Varying a nanobody against a calcineurin-like phosphoesterase

The target is a calcineurin-like phosphoesterase domain-containing protein, with this sequence: MKIQYASDLHLEFHENSRWLKDNPLAAAGDVLILAGDIGYLGDDNYGHHPFWDWCAESFRQTIVIPGNHELYKSFDINDLHEGWQQEIRPNVKACYNCVIQLAPNIDHIASTLWAKIHPWDEYQTERGVTDFHCIRNGQFRLSAQRFNQEHERCREFIERSVVESKARHIIVATHHVPSFELMSDEFKGSPINGAFTSELGDFIASSRIDYWIYGHSHRNINKTIGNTRCICNQLGYTFHGEQSSFRRDAIIEI

The starting nanobody, numbered sequentially along its chain, is: EVQLVESGGGLVQPGGSLRLSCAASGFTISNYLMAWFRQAPGKEREFVAESFTPDFALYGASVVGRFTMSRDDSKNTVYLQMNSLRAEDTAVYYCAAGLVSYETVSYAYWGQGTLVTVSS

Modelled complex:
Amino acid sequence: MKIQYASDLHLEFHENSRWLKDNPLAAAGDVLILAGDIGYLGDDNYGHHPFWDWCAESFRQTIVIPGNHELYKSFDINDLHEGWQQEIRPNVKACYNCVIQLAPNIDHIASTLWAKIHPWDEYQTERGVTDFHCIRNGQFRLSAQRFNQEHERCREFIERSVVESKARHIIVATHHVPSFELMSDEFKGSPINGAFTSELGDFIASSRIDYWIYGHSHRNINKTIGNTRCICNQLGYTFHGEQSSFRRDAIIEI
Amino acid sequence: EVQLVESGGGLVQPGGSLRLSCAASGFTISNYLMAWFRQAPGKEREFVAESFTPDFALYGASVVGRFTMSRDDSKNTVYLQMNSLRAEDTAVYYCAAGLVSYETVSYAYWGQGTLVTVSS
Repeated sequence: MKIQYASDLHLEFHENSRWLKDNPLAAAGDVLILAGDIGYLGDDNYGHHPFWDWCAESFRQTIVIPGNHELYKSFDINDLHEGWQQEIRPNVKACYNCVIQLAPNIDHIASTLWAKIHPWDEYQTERGVTDFHCIRNGQFRLSAQRFNQEHERCREFIERSVVESKARHIIVATHHVPSFELMSDEFKGSPINGAFTSELGDFIASSRIDYWIYGHSHRNINKTIGNTRCICNQLGYTFHGEQSSFRRDAIIEI
Repeated sequence: EVQLVESGGGLVQPGGSLRLSCAASGFTISNYLMAWFRQAPGKEREFVAESFTPDFALYGASVVGRFTMSRDDSKNTVYLQMNSLRAEDTAVYYCAAGLVSYETVSYAYWGQGTLVTVSS
């Protein structure tokens, strides 16, 4: 099975939509996994983007994992429960904390993951990171504490699902970065890194996960942790020139 | 050309109310984090309020409970309703717009400001 992957397409921005129209993805896989930040789920025009028609015509199945940007248009984080799904096309769906059997021997574990903000950094992170200004938590704005609670729910779901899987092959995809080993040196020492990255390296190293697909960092760094290949294919913001390492045909073969 | 133009400032007595407006041109506010800041003479610029969607806003500690920010994306305008005004609220009030295309908050566009004077 050929599994194609990409993330951070950011089609909510005209510049990114134009770039992708001029530099389209190739239909290289049997299934497509999108590891978040494709567009705003709460925007009325989200489902009208022609990218989804292309996905439906090109792949047997497309799985979209919500990233943080998916929630930016008044989407309530409390609506994301374990097993949450939203249909975009009959064979294109967004999935949150789901196990999807891609084949009899392949389990895909889909979760946003979020990240873990240290208590000392909570105030600075809430003031400085866009998520805490744009994501709804009931009648209130998302807080660092609520963000961390959702991370713990996602982490527990992923760990349980990996342990309980009977499949020969396990593919995890998250939006947020699962280990600081995957962090670009240029971000080292930033007090807001806890909004982007958590540290699951020990779990990953002791697991039988084959691939961990991630996004969010806008820096394409591949690294093996234990026996798990941590991989990404992020477009990023084209108006900042972040697209140079993006591949239009990134696949894994299992 | 991007512009933010504040209006509605003036002289008001303590305990009074005032409503500020900020009209945007050259861009649409619907995808921007809109904010109000103020600067009193001899002091640093202070955060007052911000809003990304009509559903809610965030306020500075010194104004919470007294000020209400709203936005009308169809009119490309944001508002600041200031109630129970105090002498400490005397400042030039600035409208600002932040790009949510970044992962961190950055206010790229600023208005010229409107003066609010609270004096008996």

Every structure and every effect on binding described here is computed, not measured.

The first variant mutates the binder from F to N at position 56 and V to S at position 105. It is predicted to bind far worse than the starting design, which remains the parent, meaning the best design so far. In the parent, F56 in CDR2 rests against target R136, while V105 in CDR3 lies against target G128, T130 and H133. Both replacements are polar and may strip away useful hydrophobic surface, but the variant has no reliable pose to show which matters.

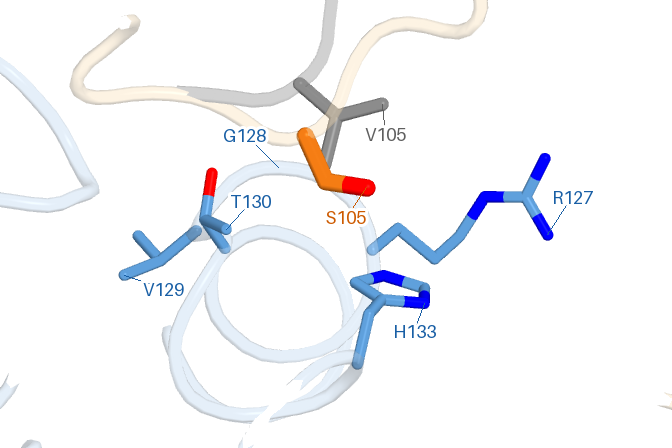
V to S at position 105 near target G128, T130 and H133, with the old side chain gray, the new one orange and the target blue. These views use one predicted model apiece and draw its polar contacts as dashes; the discussion ignores those that don't recur across predictions.

Next come E to P at position 50, F to Y at position 52 and F to L at position 56, all in CDR2. Together they are predicted to strongly disfavor binding. The parent's E50 hydrogen bonds to target H133, and its F52 sits against target Y72 and C134. Proline cannot make that bond and may distort the strand, though without a dependable pose no single mutation can be blamed.

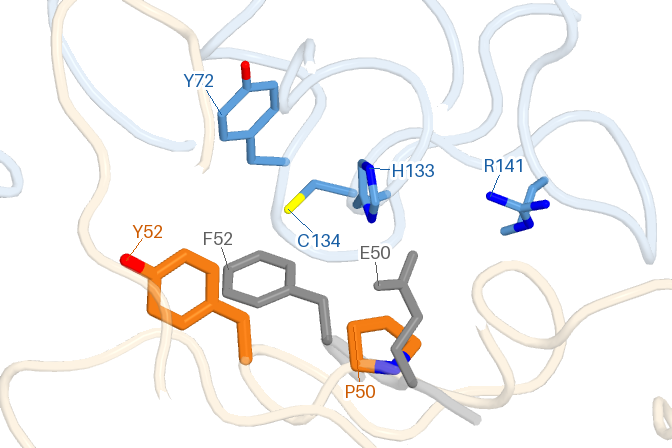
E to P at position 50 and F to Y at position 52, with target Y72, H133, C134 and R141.

Swap in Y to L at position 102 and S to R at position 106, both in CDR3, and the modelled binder ends up stronger. Leucine keeps tyrosine's contact with target H240, though a backbone hydrogen bond to target T130 drops out. Neither residue at 106 touches the target consistently. The gains lie elsewhere: binder N31 hydrogen bonds to the backbone of target E12, binder D55 forms a salt bridge with target R136, and binder S101 settles against target Y237. The effect may be indirect, and the pair carries forward as the new parent.

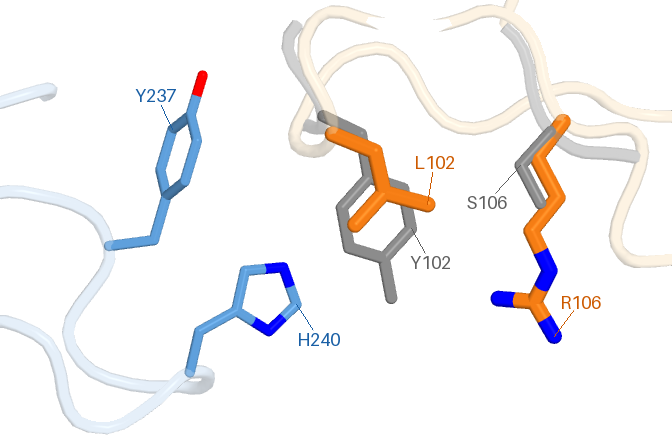
Y to L at position 102 and S to R at position 106, with target Y237 and H240.

V to A at position 100 is expected to make the binder much looser than this parent. Valine touches the rings of target F13 and Y72, whereas alanine reaches only Y72. Binder L99 picks up F13, but the following stretch of CDR3 loses contacts with target F239, H240 and T130. Valine's branched side chain seems to help seat the whole loop.

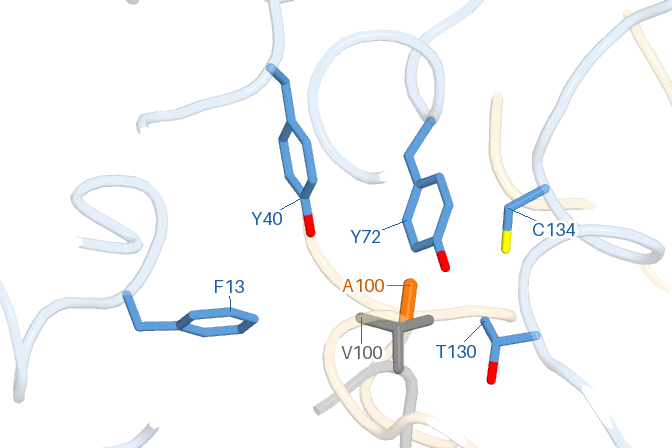
V to A at position 100, with target F13, Y40, Y72, T130 and C134.

Relative to the parent, the variant with F to Y at position 56 is predicted to bind worse. Phenylalanine now spreads across target R136, Q139, F140 and R141, and tyrosine keeps only R136. The binder shifts, gaining other contacts around target F140 and R141 while its S30, N31 and F52 lose links to target K73, E12 and Y72, respectively. The added hydroxyl may be hard to accommodate in the original pose.

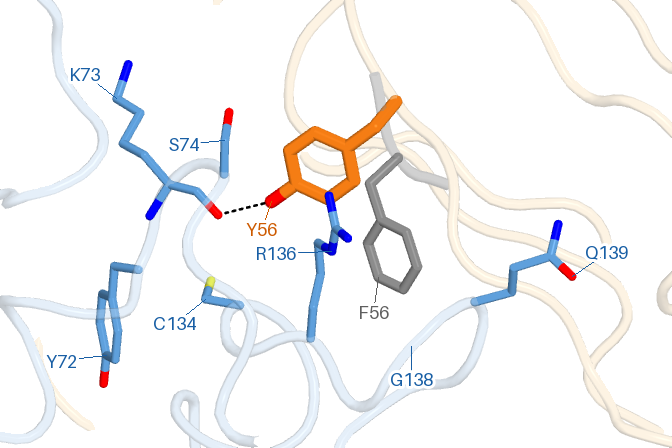
F to Y at position 56, with target residues including Y72, K73, R136 and Q139.

Applied to the parent, N to K at position 31 in CDR1 is predicted to disfavor binding. Asparagine lies against target F13 and Y40, hydrogen bonding to Y40 and to the E12 backbone. Lysine finds no lasting contact, and the binder again shifts toward target F140 and R141, giving up contacts with Y72 and K73. A short, neutral amide apparently suits this spot better than a long, charged chain.

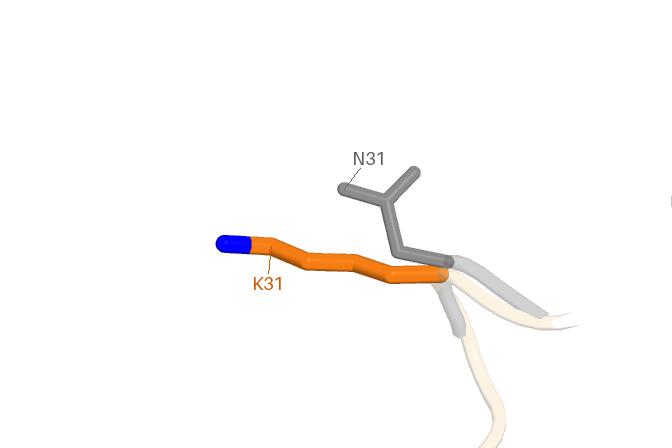
N to K at position 31, with the old binder laid onto the new pose and no target residue near enough to draw.

With S to G at position 101, the binder is expected to end up much weaker. The parent's serine nestles among three target aromatics, F13, Y237 and F239, and the variant has no convincing pose. Glycine removes that side chain and probably makes CDR3 floppier too.

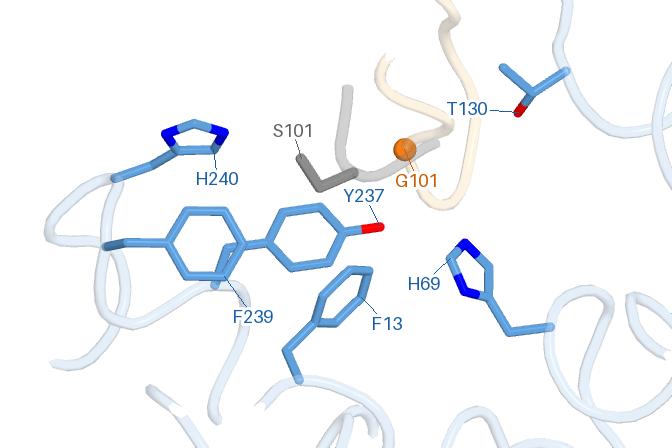
S to G at position 101, laid onto the parent's pose, with target residues including F13, Y237 and F239.

S to L at position 101 makes the modelled binder far looser as well, again without a reliable pose. Leucine might seem a natural partner for the same aromatic rings, but the space between them is probably too small for it.

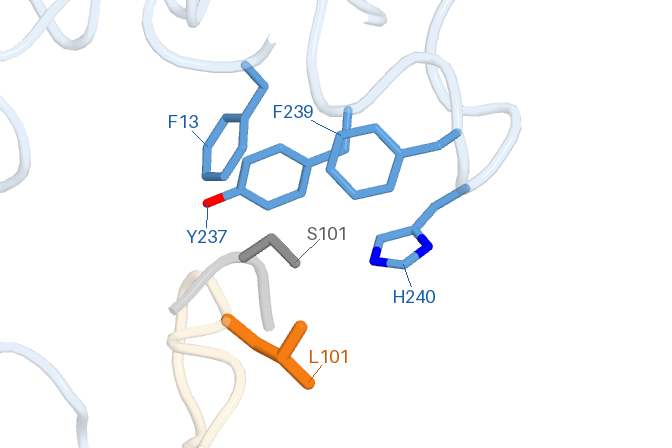
S to L at position 101, laid onto the parent's pose, with target F13, Y237, F239 and H240.

Against the same parent, the variant with L to I at position 99 is expected to bind far worse. This CDR3 leucine only grazes target T130, and no trustworthy pose emerges for the variant, so contacts do not explain the result. Branching closer to the backbone may disturb the loop's shape.

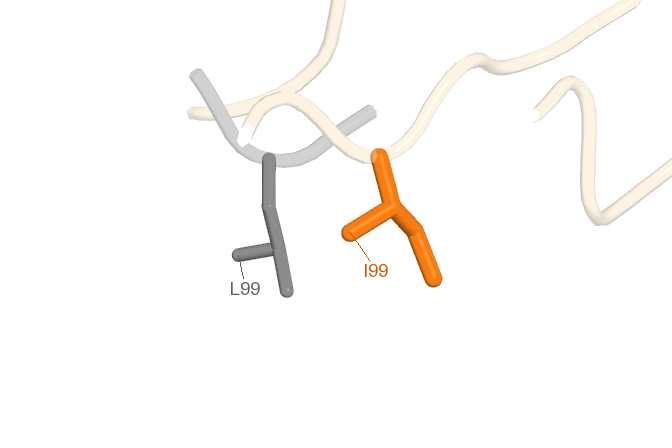
L to I at position 99, with no target residue near enough to draw.

F to W at both positions 52 and 56 is computed to strongly disfavor binding. The parent's F52 fits among target Y40, Y72, K73 and C134, and its F56 covers R136 and Q139 through R141. The variant finds no settled pose, plausibly because at least one site has no room for tryptophan.

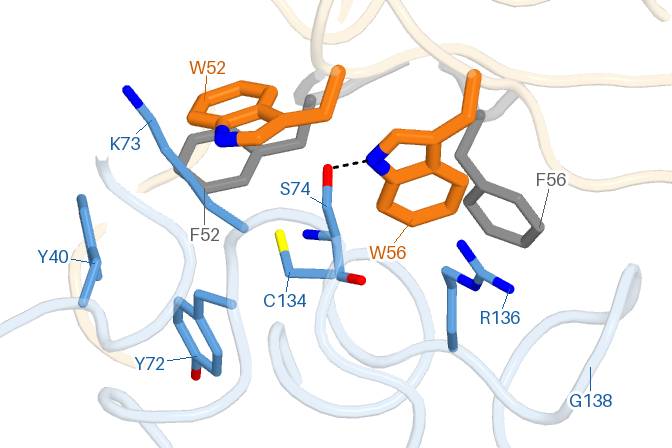
F to W at positions 52 and 56, with target residues including Y40, Y72, C134 and R136.

Put in L to Y at position 58, in CDR2, and the predicted binder ends up much stronger. Both residues lie against target R141, but a flat aromatic ring can be a better partner for arginine's charged group. Binder S101 also gains a backbone hydrogen bond to target H240, suggesting better seating overall. This variant becomes the parent.

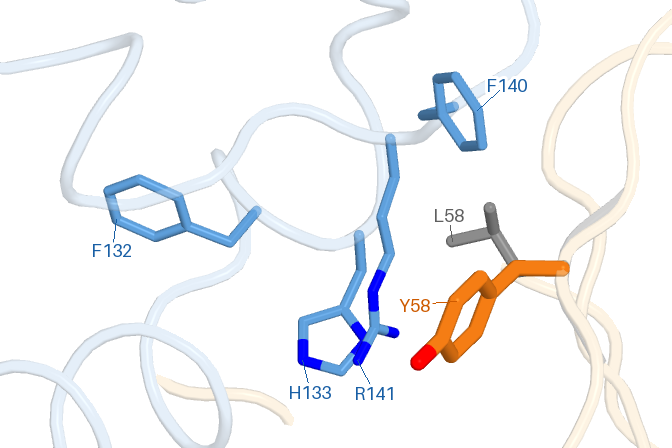
L to Y at position 58, with target F132, H133, F140 and R141.

F to Y at position 56 with Y to R at position 58 is expected to make the binder far looser than the new parent. There is no dependable pose to inspect. Tyrosine at 56 was already predicted to hurt on its own, and arginine at 58 would replace the ring beside target R141 with a like charge.

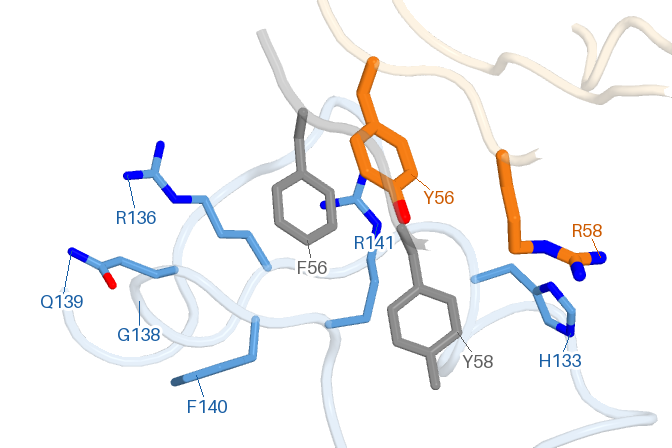
F to Y at position 56 and Y to R at position 58, with target residues including R136, F140 and R141.

A variant with T to I at position 53, F to N at position 56 and V to F at position 100 is computed to bind far worse than the parent. These positions normally meet target K73, the patch around R136, and the F13 and Y72 rings, respectively. Phenylalanine could crowd those rings, but with no credible pose the causes cannot be separated.

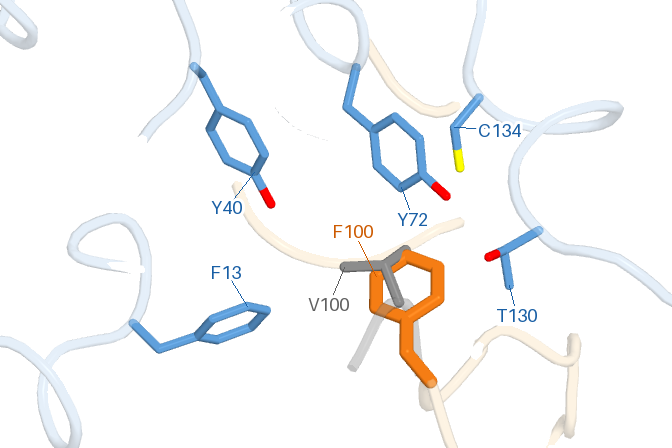
V to F at position 100, laid onto the parent's pose, with target residues including F13 and Y72.

Together, S to N at position 101 and V to A at position 105 are predicted to strongly disfavor binding. Asparagine keeps serine's aromatic neighbors but loses the backbone hydrogen bond to target H240. Alanine retains valine's contacts with target G128 and H133 and adds a backbone bond to T130. Farther off, binder N31 loses its bonds to target E12 and Y40, and binder V100 leaves target Y72. Crowding at 101 would fit the leucine result, though neither mutation is tested alone.

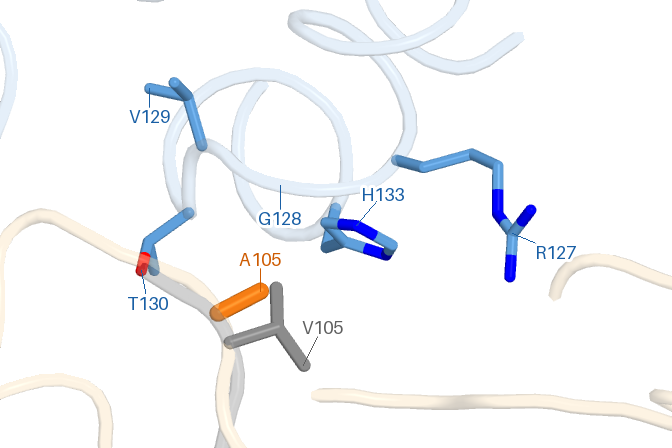
V to A at position 105, with target residues including G128, T130 and H133.

Introduce P to D at position 54, F to I at position 56 and L back to Y at position 102, and the modelled binder ends up stronger. Position 54 has no consistent target contact either way. Isoleucine keeps target R136 and Q139 but lets go of F140, which binder Y58 now touches. Tyrosine at 102 makes the same contacts as leucine, while binder T104 gains contact with target G128 and binder V105 a backbone bond to target T130. The smaller residue at 56 may make room for Y58, but the credit belongs to the set, which becomes the parent.

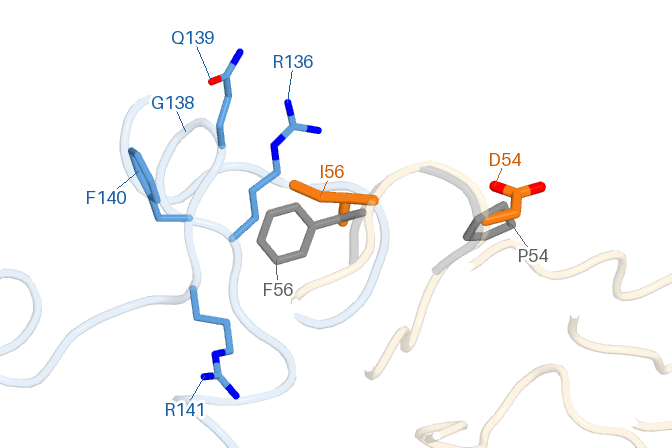
P to D at position 54 and F to I at position 56, with target residues including R136, Q139, F140 and R141.

V to L at position 105 is predicted to leave the binder neither tighter nor looser, so the parent stays. Leucine preserves the backbone bond to target G128 and the contact with H133. It loses touch with target T130, and binder T104 slips off G128, apparently at little cost.

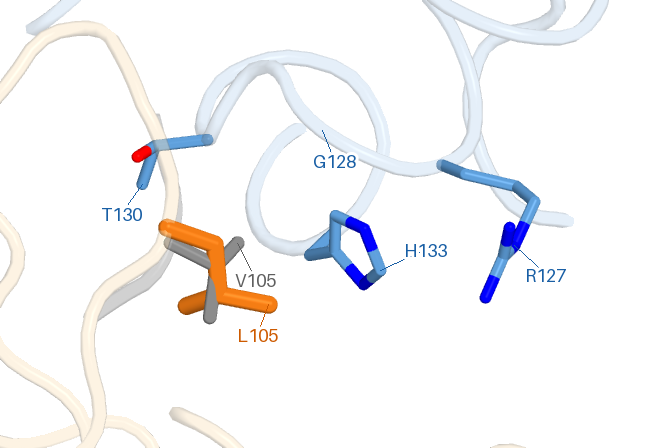
V to L at position 105, with target R127, G128, T130 and H133.

The best design overall differs from the start by D54, I56, Y58 and R106, and is predicted to bind far better: EVQLVESGGGLVQPGGSLRLSCAASGFTISNYLMAWFRQAPGKEREFVAESFTDDIAYYGASVVGRFTMSRDDSKNTVYLQMNSLRAEDTAVYYCAAGLVSYETVRYAYWGQGTLVTVSS

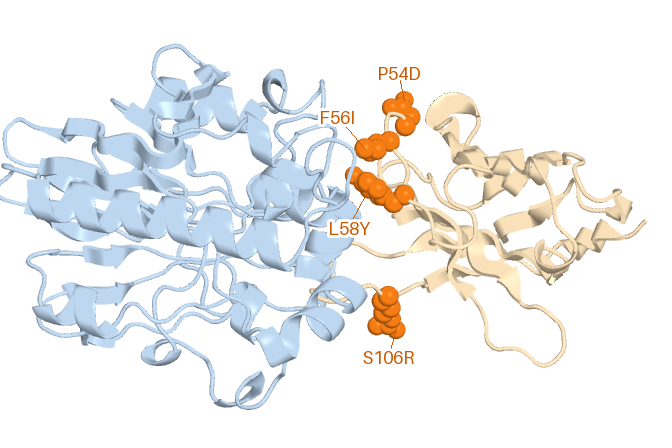
The final complex, with the target pale blue, the binder pale orange and the side chains that differ from the start as orange spheres.

For this target, the predictions favor a closely fitted CDR3, with backbone hydrogen bonds from binder positions 102, 103 and 105 to the target's G128 to T130 stretch. They favor leucine at 99, valine at 100 against target F13 and Y72, and a small serine at 101 among target F13, Y237 and F239. Position 102 accepts leucine or tyrosine, and 105 accepts valine or leucine.

In the other loops, the favored binder has a hydrogen-bonding N31 by target E12 and Y40, E50 by target H133, F52 against target Y72 and C134, and D55 paired with target R136. It carries a hydrophobic isoleucine or phenylalanine at 56 and, as the clearest single gain, tyrosine at 58 against target R141. The predictions argue against lysine at 31, tyrosine at 56, isoleucine at 99, alanine at 100, and either removing or enlarging the side chain at 101.